User: The target is FAD assembly factor SdhE from Alcanivoracaceae: MSNEDLKRKYRWQCRRGASEVEVVLYGYLDNHFDAEPVERQVQFATLLACEDADMFEWFTYRSEPADTQLNEYVSHVLGLVSAKKG

The starting design is a 93-residue minibinder: LSAKYYFLLFLYLLTIRNYGRYGRLAASVSANRRLVEATEGNEDITDEELERQKEAAVAASRSARERRYARYYFFRLKFYLYLKKELARMEAQ

Co-folded model of the target and the binder:
Amino acid sequence: MSNEDLKRKYRWQCRRGASEVEVVLYGYLDNHFDAEPVERQVQFATLLACEDADMFEWFTYRSEPADTQLNEYVSHVLGLVSAKKG
Amino acid sequence: LSAKYYFLLFLYLLTIRNYGRYGRLAASVSANRRLVEATEGNEDITDEELERQKEAAVAASRSARERRYARYYFFRLKFYLYLKKELARMEAQ
């Protein structure tokens, strides 16, 4: 599956009931996804499968995923989307 | 102020707008009006008390729609209060 096929599928899946979650997911997908290694691009599917309430907690730094791999990935995403453009 | 601060400030501004909208919507449903009145202005409410009030509102609800609105209102209130407190903490440093 090509990078563009994955990105198109994931963009549809970024539609959520909470716009705060959508902004983070779209921010990652639109601004960083293309430059990511394929492993990271595939990890996005795991994040998209999570609940809005859980992601809201993680994206606001209120809590962390219990799963160590998911926690590392969410931290990676937040590092990218929270950075100021220089 | 840090990049994290401005990122959270941006999310907070979205949360303010959404909390106000859904607070009015929740208040239009009779089962949820007391909920909004009991929590309005109580910025020191704990997570445990928020959860108890949510459970009470859900139990009092007469329909799936009312339960959905009650759950969504508490979801919004929790993050509105959290972000407000967290941003104030970061500003004081």

Where do they meet?

Reply: The binder's first helix runs along target residues including Glu20, Val23 and Tyr61. Its fourth helix covers the target's Phe56, Glu57, Thr60 and Arg62, and also reaches Glu20. All structures and effects on binding here are computed, not measured.

User: What happens in the first trial, with binder mutations D47Y and F79V?

Reply: Asp47, in helix 3, forms a salt bridge with target Arg62, while Phe79, in helix 4, rests against target Phe56, Glu57 and Arg62. Predicted affinity decreases sharply, and no reliable binding arrangement emerges. Losing either the charge pair or the ring could be responsible.

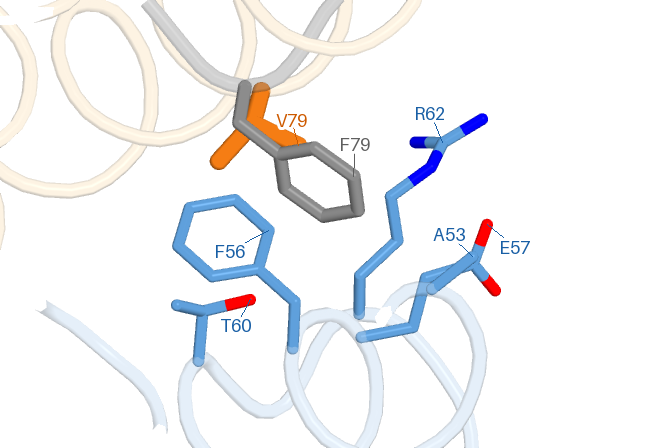
F79V is shown near target Phe56, Glu57 and Arg62, with the old side chain gray, the new one orange and target residues blue. These views use one predicted model apiece and draw its polar contacts as dashes; only those that persist from model to model count as bonds in the text.

User: What about F79D alone?

Reply: This replaces the same ring but keeps Asp47. It is predicted to weaken binding greatly, with no dependable placement. Aspartate probably loses the packing and brings negative charge near target Glu57.

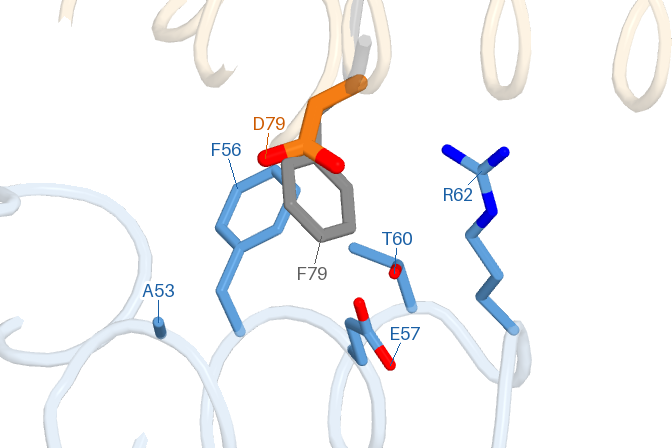
F79D is shown with target Phe56, Glu57 and Arg62.

User: And R76Y?

Reply: Arg76, in helix 4, makes a salt bridge with target Glu20. Predicted affinity increases, and this becomes the working design. Tyrosine hydrogen-bonds to Glu20 and lies against both it and target Phe56, so the added packing may outweigh the lost charge pair.

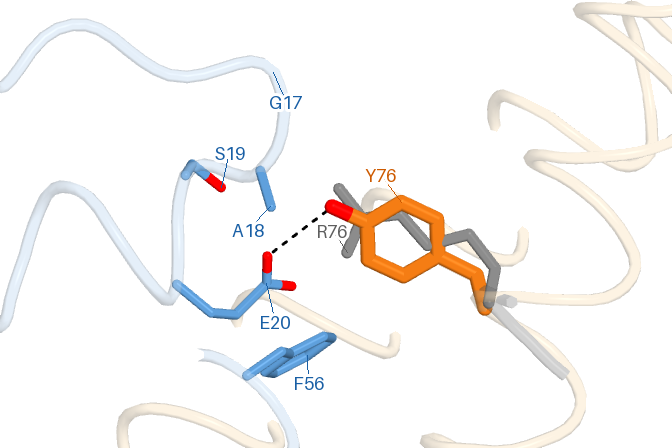
R76Y is shown with target Glu20 and Phe56.

User: What does T15I do to that design?

Reply: Thr15, in helix 1, holds target Glu20 through side-chain and backbone hydrogen bonds. Predicted affinity decreases steeply. Isoleucine touches target Glu20 and Phe56 but makes neither bond. Binder Leu11 also loses Glu20, though binder Phe79 gains target Thr60. Nonpolar contact seems a poor substitute for satisfying the carboxylate.

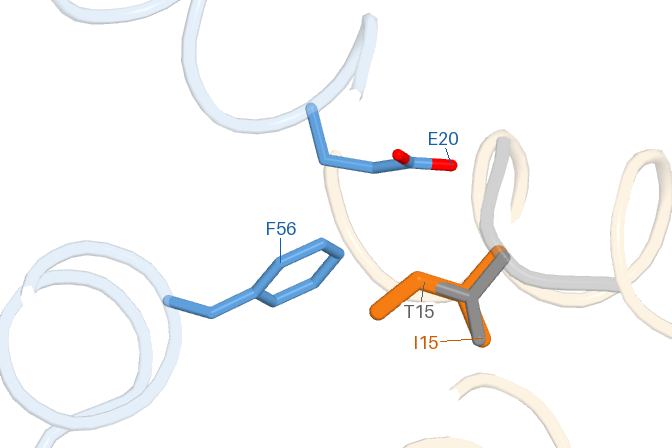
T15I is shown beside target Glu20 and Phe56.

User: How do K4I and F10N fare together?

Reply: In helix 1, Lys4 lies against target Tyr61 and Phe10 against target Val23. The pair is predicted to weaken binding severely. No trustworthy complex results, and this trial cannot separate the two effects.

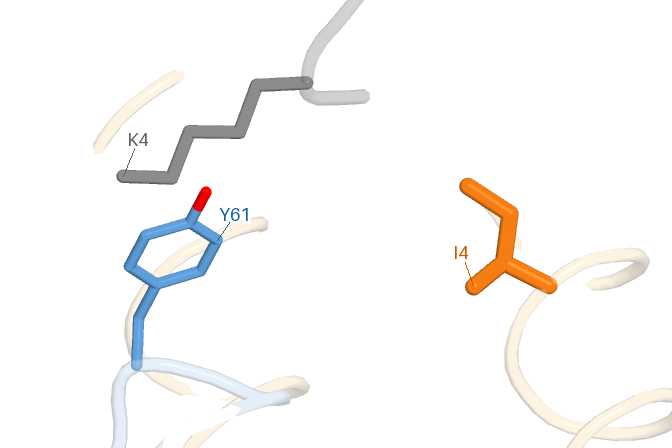
K4I is overlaid on the earlier design's pose near target Tyr61.

User: What about F10V?

Reply: This shrinks the side chain touching target Val23. Predicted affinity decreases. Valine keeps no consistent target contact, probably because it is too short.

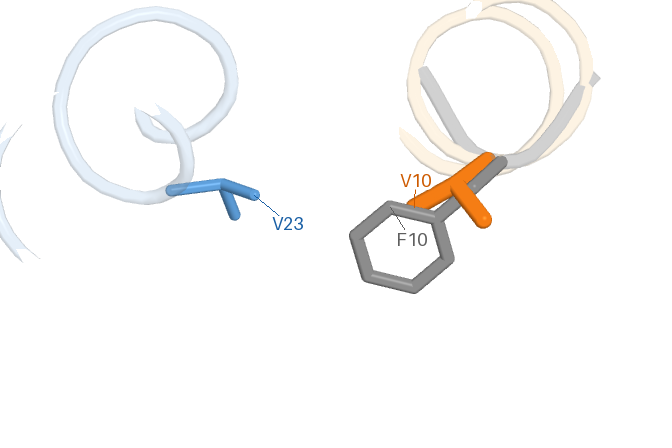
F10V is shown with target Val23.

User: And R17N?

Reply: Arg17, in helix 1, only grazes target Ser19. The mutation is predicted to weaken binding. Asparagine makes no lasting contact, but so small a loss explains little; its poorer fit to helices may contribute.

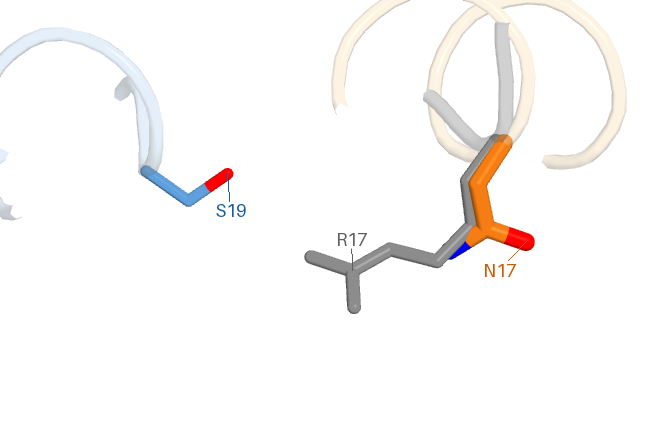
R17N is shown near target Ser19.

User: What happens with Y72M?

Reply: Tyr72, in helix 4, hydrogen-bonds to the backbone of target Gly17 in the starting design, but merely brushes it in the working design. Predicted affinity increases, and the mutation is kept. Methionine touches Gly17 just as lightly, so the contacts do not explain the gain.

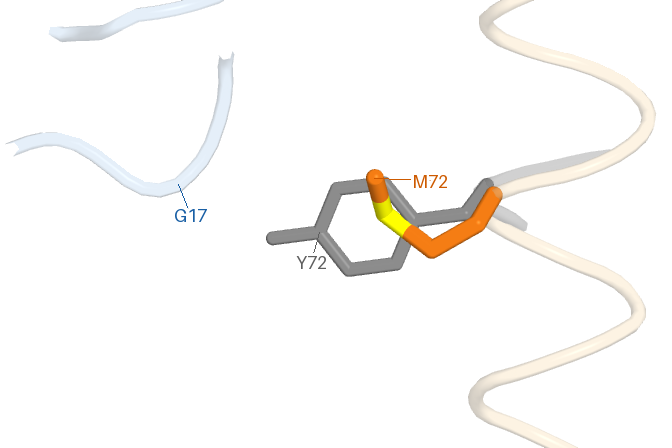
Y72M is shown near target Gly17.

User: How about F10R with F75L?

Reply: Phe10 meets target Val23, and Phe75, in helix 4, sits on target Ala53 and Phe56. Together the mutations are predicted to strengthen binding, and both join the working design. Arg10 only skims Val23, which binder Leu11 now contacts, while Leu75 retains both partners. Leucine may fit that patch better, but neither mutation can be credited alone.

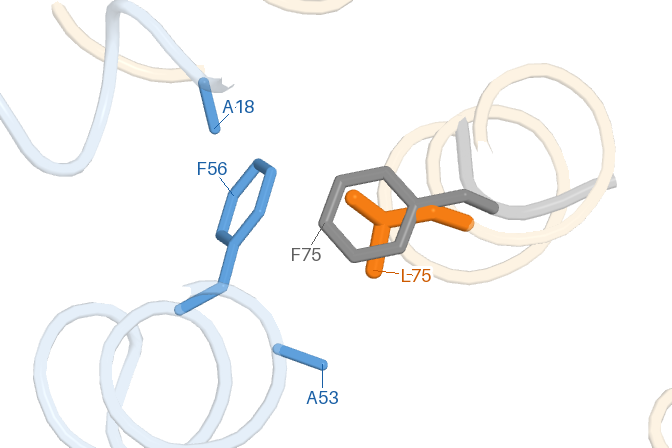
F75L is shown with target Ala53 and Phe56.

User: And K4E with F79Q?

Reply: Lys4 contacts target Tyr61, and Phe79 covers target Phe56, Glu57 and Arg62. There is a large decrease in predicted affinity. Glu4 has no stable contact, Gln79 hydrogen-bonds to target Glu20 instead, and binder Tyr82 loses its bond to Arg62's backbone. Lost packing at either position could be the cause.

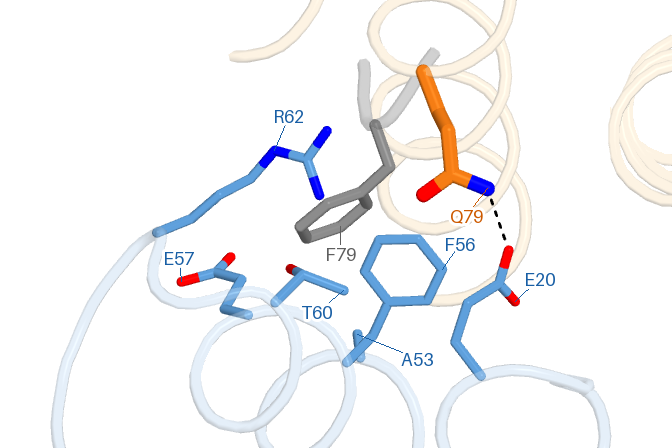
F79Q is shown with target Glu20, Phe56, Glu57 and Arg62.

User: What does F7L do?

Reply: Phe7, in helix 1, nestles among target Val24, Tyr61, Leu78 and Ser82. Predicted affinity is essentially unchanged, and Phe7 stays. Leucine retains only Ser82, while binder Ala3 shifts from target Lys84 to Ser82. The contacts leave it unclear why this costs so little.

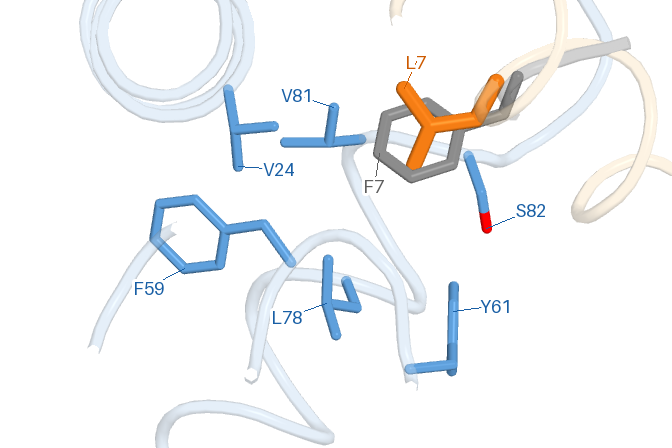
F7L is shown among target Val24, Tyr61, Leu78 and Ser82.

User: What about K4I with L14K?

Reply: Lys4 leans on target Tyr61, and Leu14, further along helix 1, on target Glu20. The combination is predicted to weaken binding greatly, leaving the binder's placement uncertain. Both pairs containing K4I behave this way, which casts suspicion on it without isolating it.

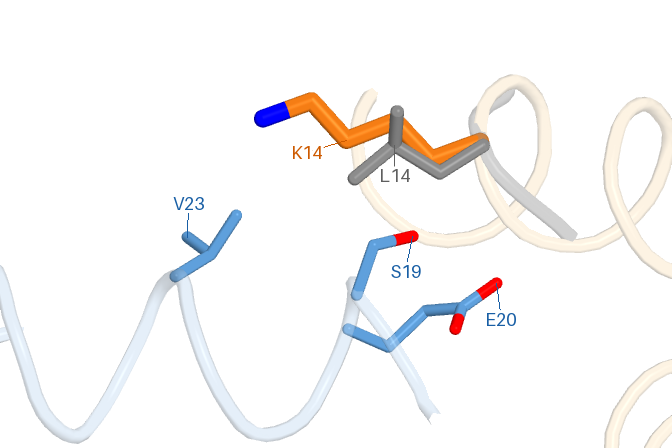
L14K is overlaid on the earlier design's pose near target Glu20 and Val23.

User: And L14P?

Reply: This replaces the same leucine beside target Glu20. Predicted affinity decreases sharply. Proline still touches Glu20, but binder Asn18 loses its hydrogen bond there, and binder Phe79 loses target Glu57 and Arg62. Proline probably distorts the helix and shifts the wider interface.

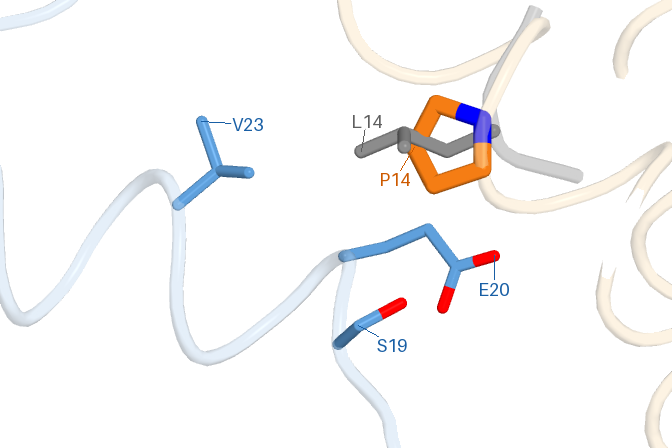
L14P is shown with target Ser19, Glu20 and Val23.

User: How does L14F compare?

Reply: Again the old contact is with target Glu20. Predicted affinity holds about level, so Leu14 remains. Phenylalanine reaches target Val23 as well as Glu20, suggesting room for a ring but little reward.

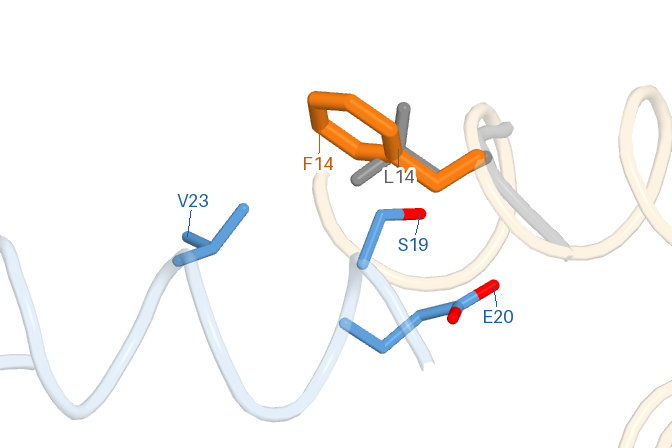
L14F is shown beside target Glu20 and Val23.

User: What about R10K?

Reply: Arg10 makes only glancing contact with target Val23. Predicted binding is much the same, and arginine stays. Lysine grazes Val23 too, so these long, positive side chains appear interchangeable here.

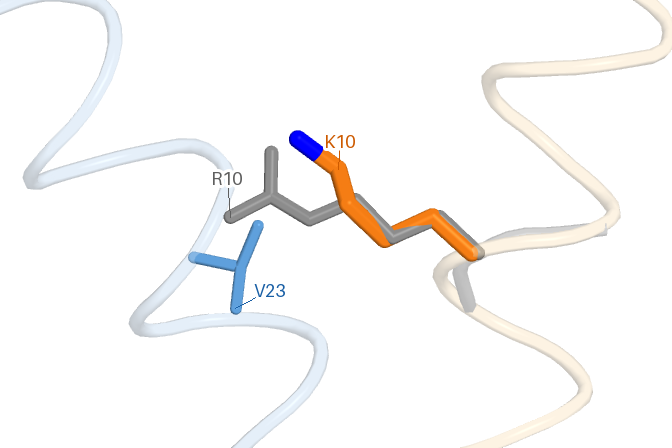
R10K is shown near target Val23.

User: What happens with K4V?

Reply: Here only the lysine against target Tyr61 changes. Predicted affinity decreases greatly, with no reliable complex. Short, branched valine may fail to lie along the ring as lysine does, and it also removes a positive charge.

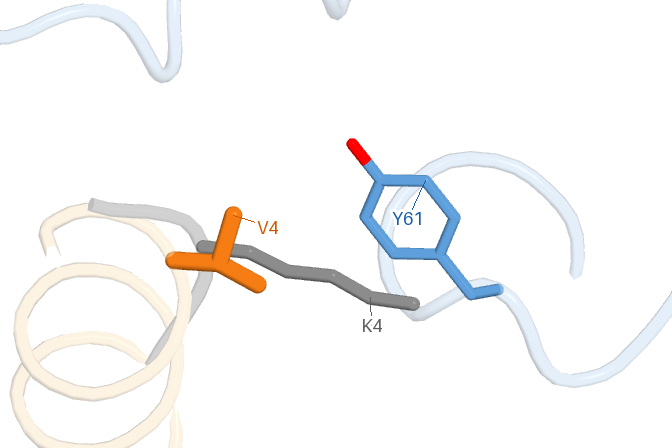
K4V is overlaid on the earlier design's pose beside target Tyr61.

User: And T15K?

Reply: Thr15 hydrogen-bonds to target Glu20. Lysine is predicted to weaken binding severely, and the binder has no well-defined placement. Although its charge complements Glu20, this result and T15I suggest that the position needs a small polar group.

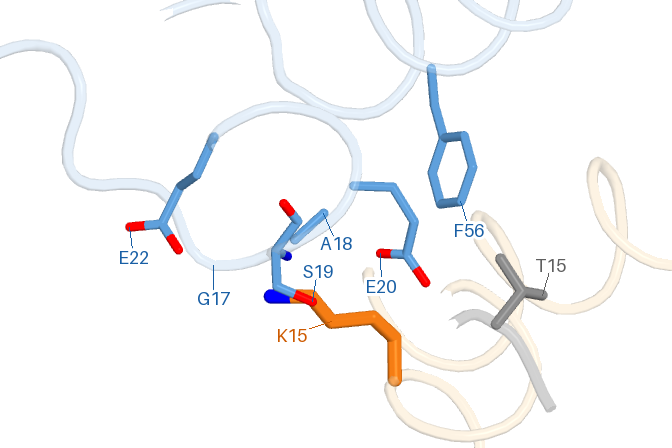
T15K is overlaid on the earlier design's pose near target Glu20 and Phe56.

User: Which design is best overall?

Reply: The working design carrying R76Y, Y72M, F10R and F75L, with a confidently modelled interface and far higher predicted affinity than the start: LSAKYYFLLRLYLLTIRNYGRYGRLAASVSANRRLVEATEGNEDITDEELERQKEAAVAASRSARERRYARMYFLYLKFYLYLKKELARMEAQ

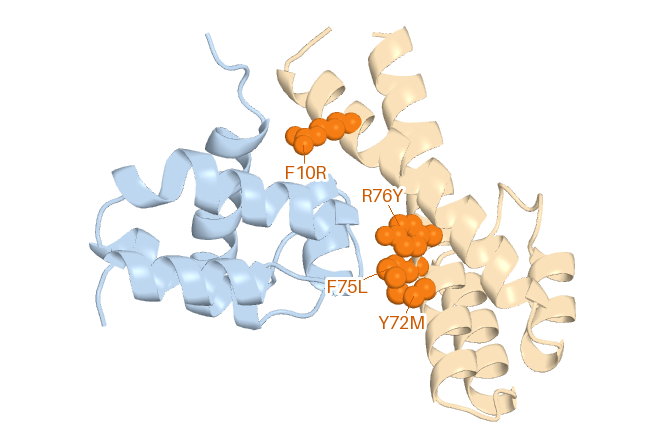
The final complex is shown with the target pale blue, the binder pale orange and side chains that differ from the start as orange spheres.

User: What does this target want from a binder?

Reply: The predictions favor hydrogen-bond donors around target Glu20: the binder's small Thr15, its Asn18, and Tyr76, which also packs against target Phe56. They favor an aromatic ring at binder position 79, over target Phe56, Glu57 and Arg62, and lysine at position 4 along target Tyr61. Binder Tyr82 bonds to the target backbone from Thr60 to Arg62, though neither it nor Asn18 is varied.

Elsewhere on the binder, methionine is preferred to tyrosine at 72, and a long positive residue at 10 does well together with leucine at 75. Positions 7 and 14 accept leucine or phenylalanine. The predictions argue against proline at 14, isoleucine or lysine at 15, valine at 4 or 10, asparagine at 17, and small or polar replacements for Phe79.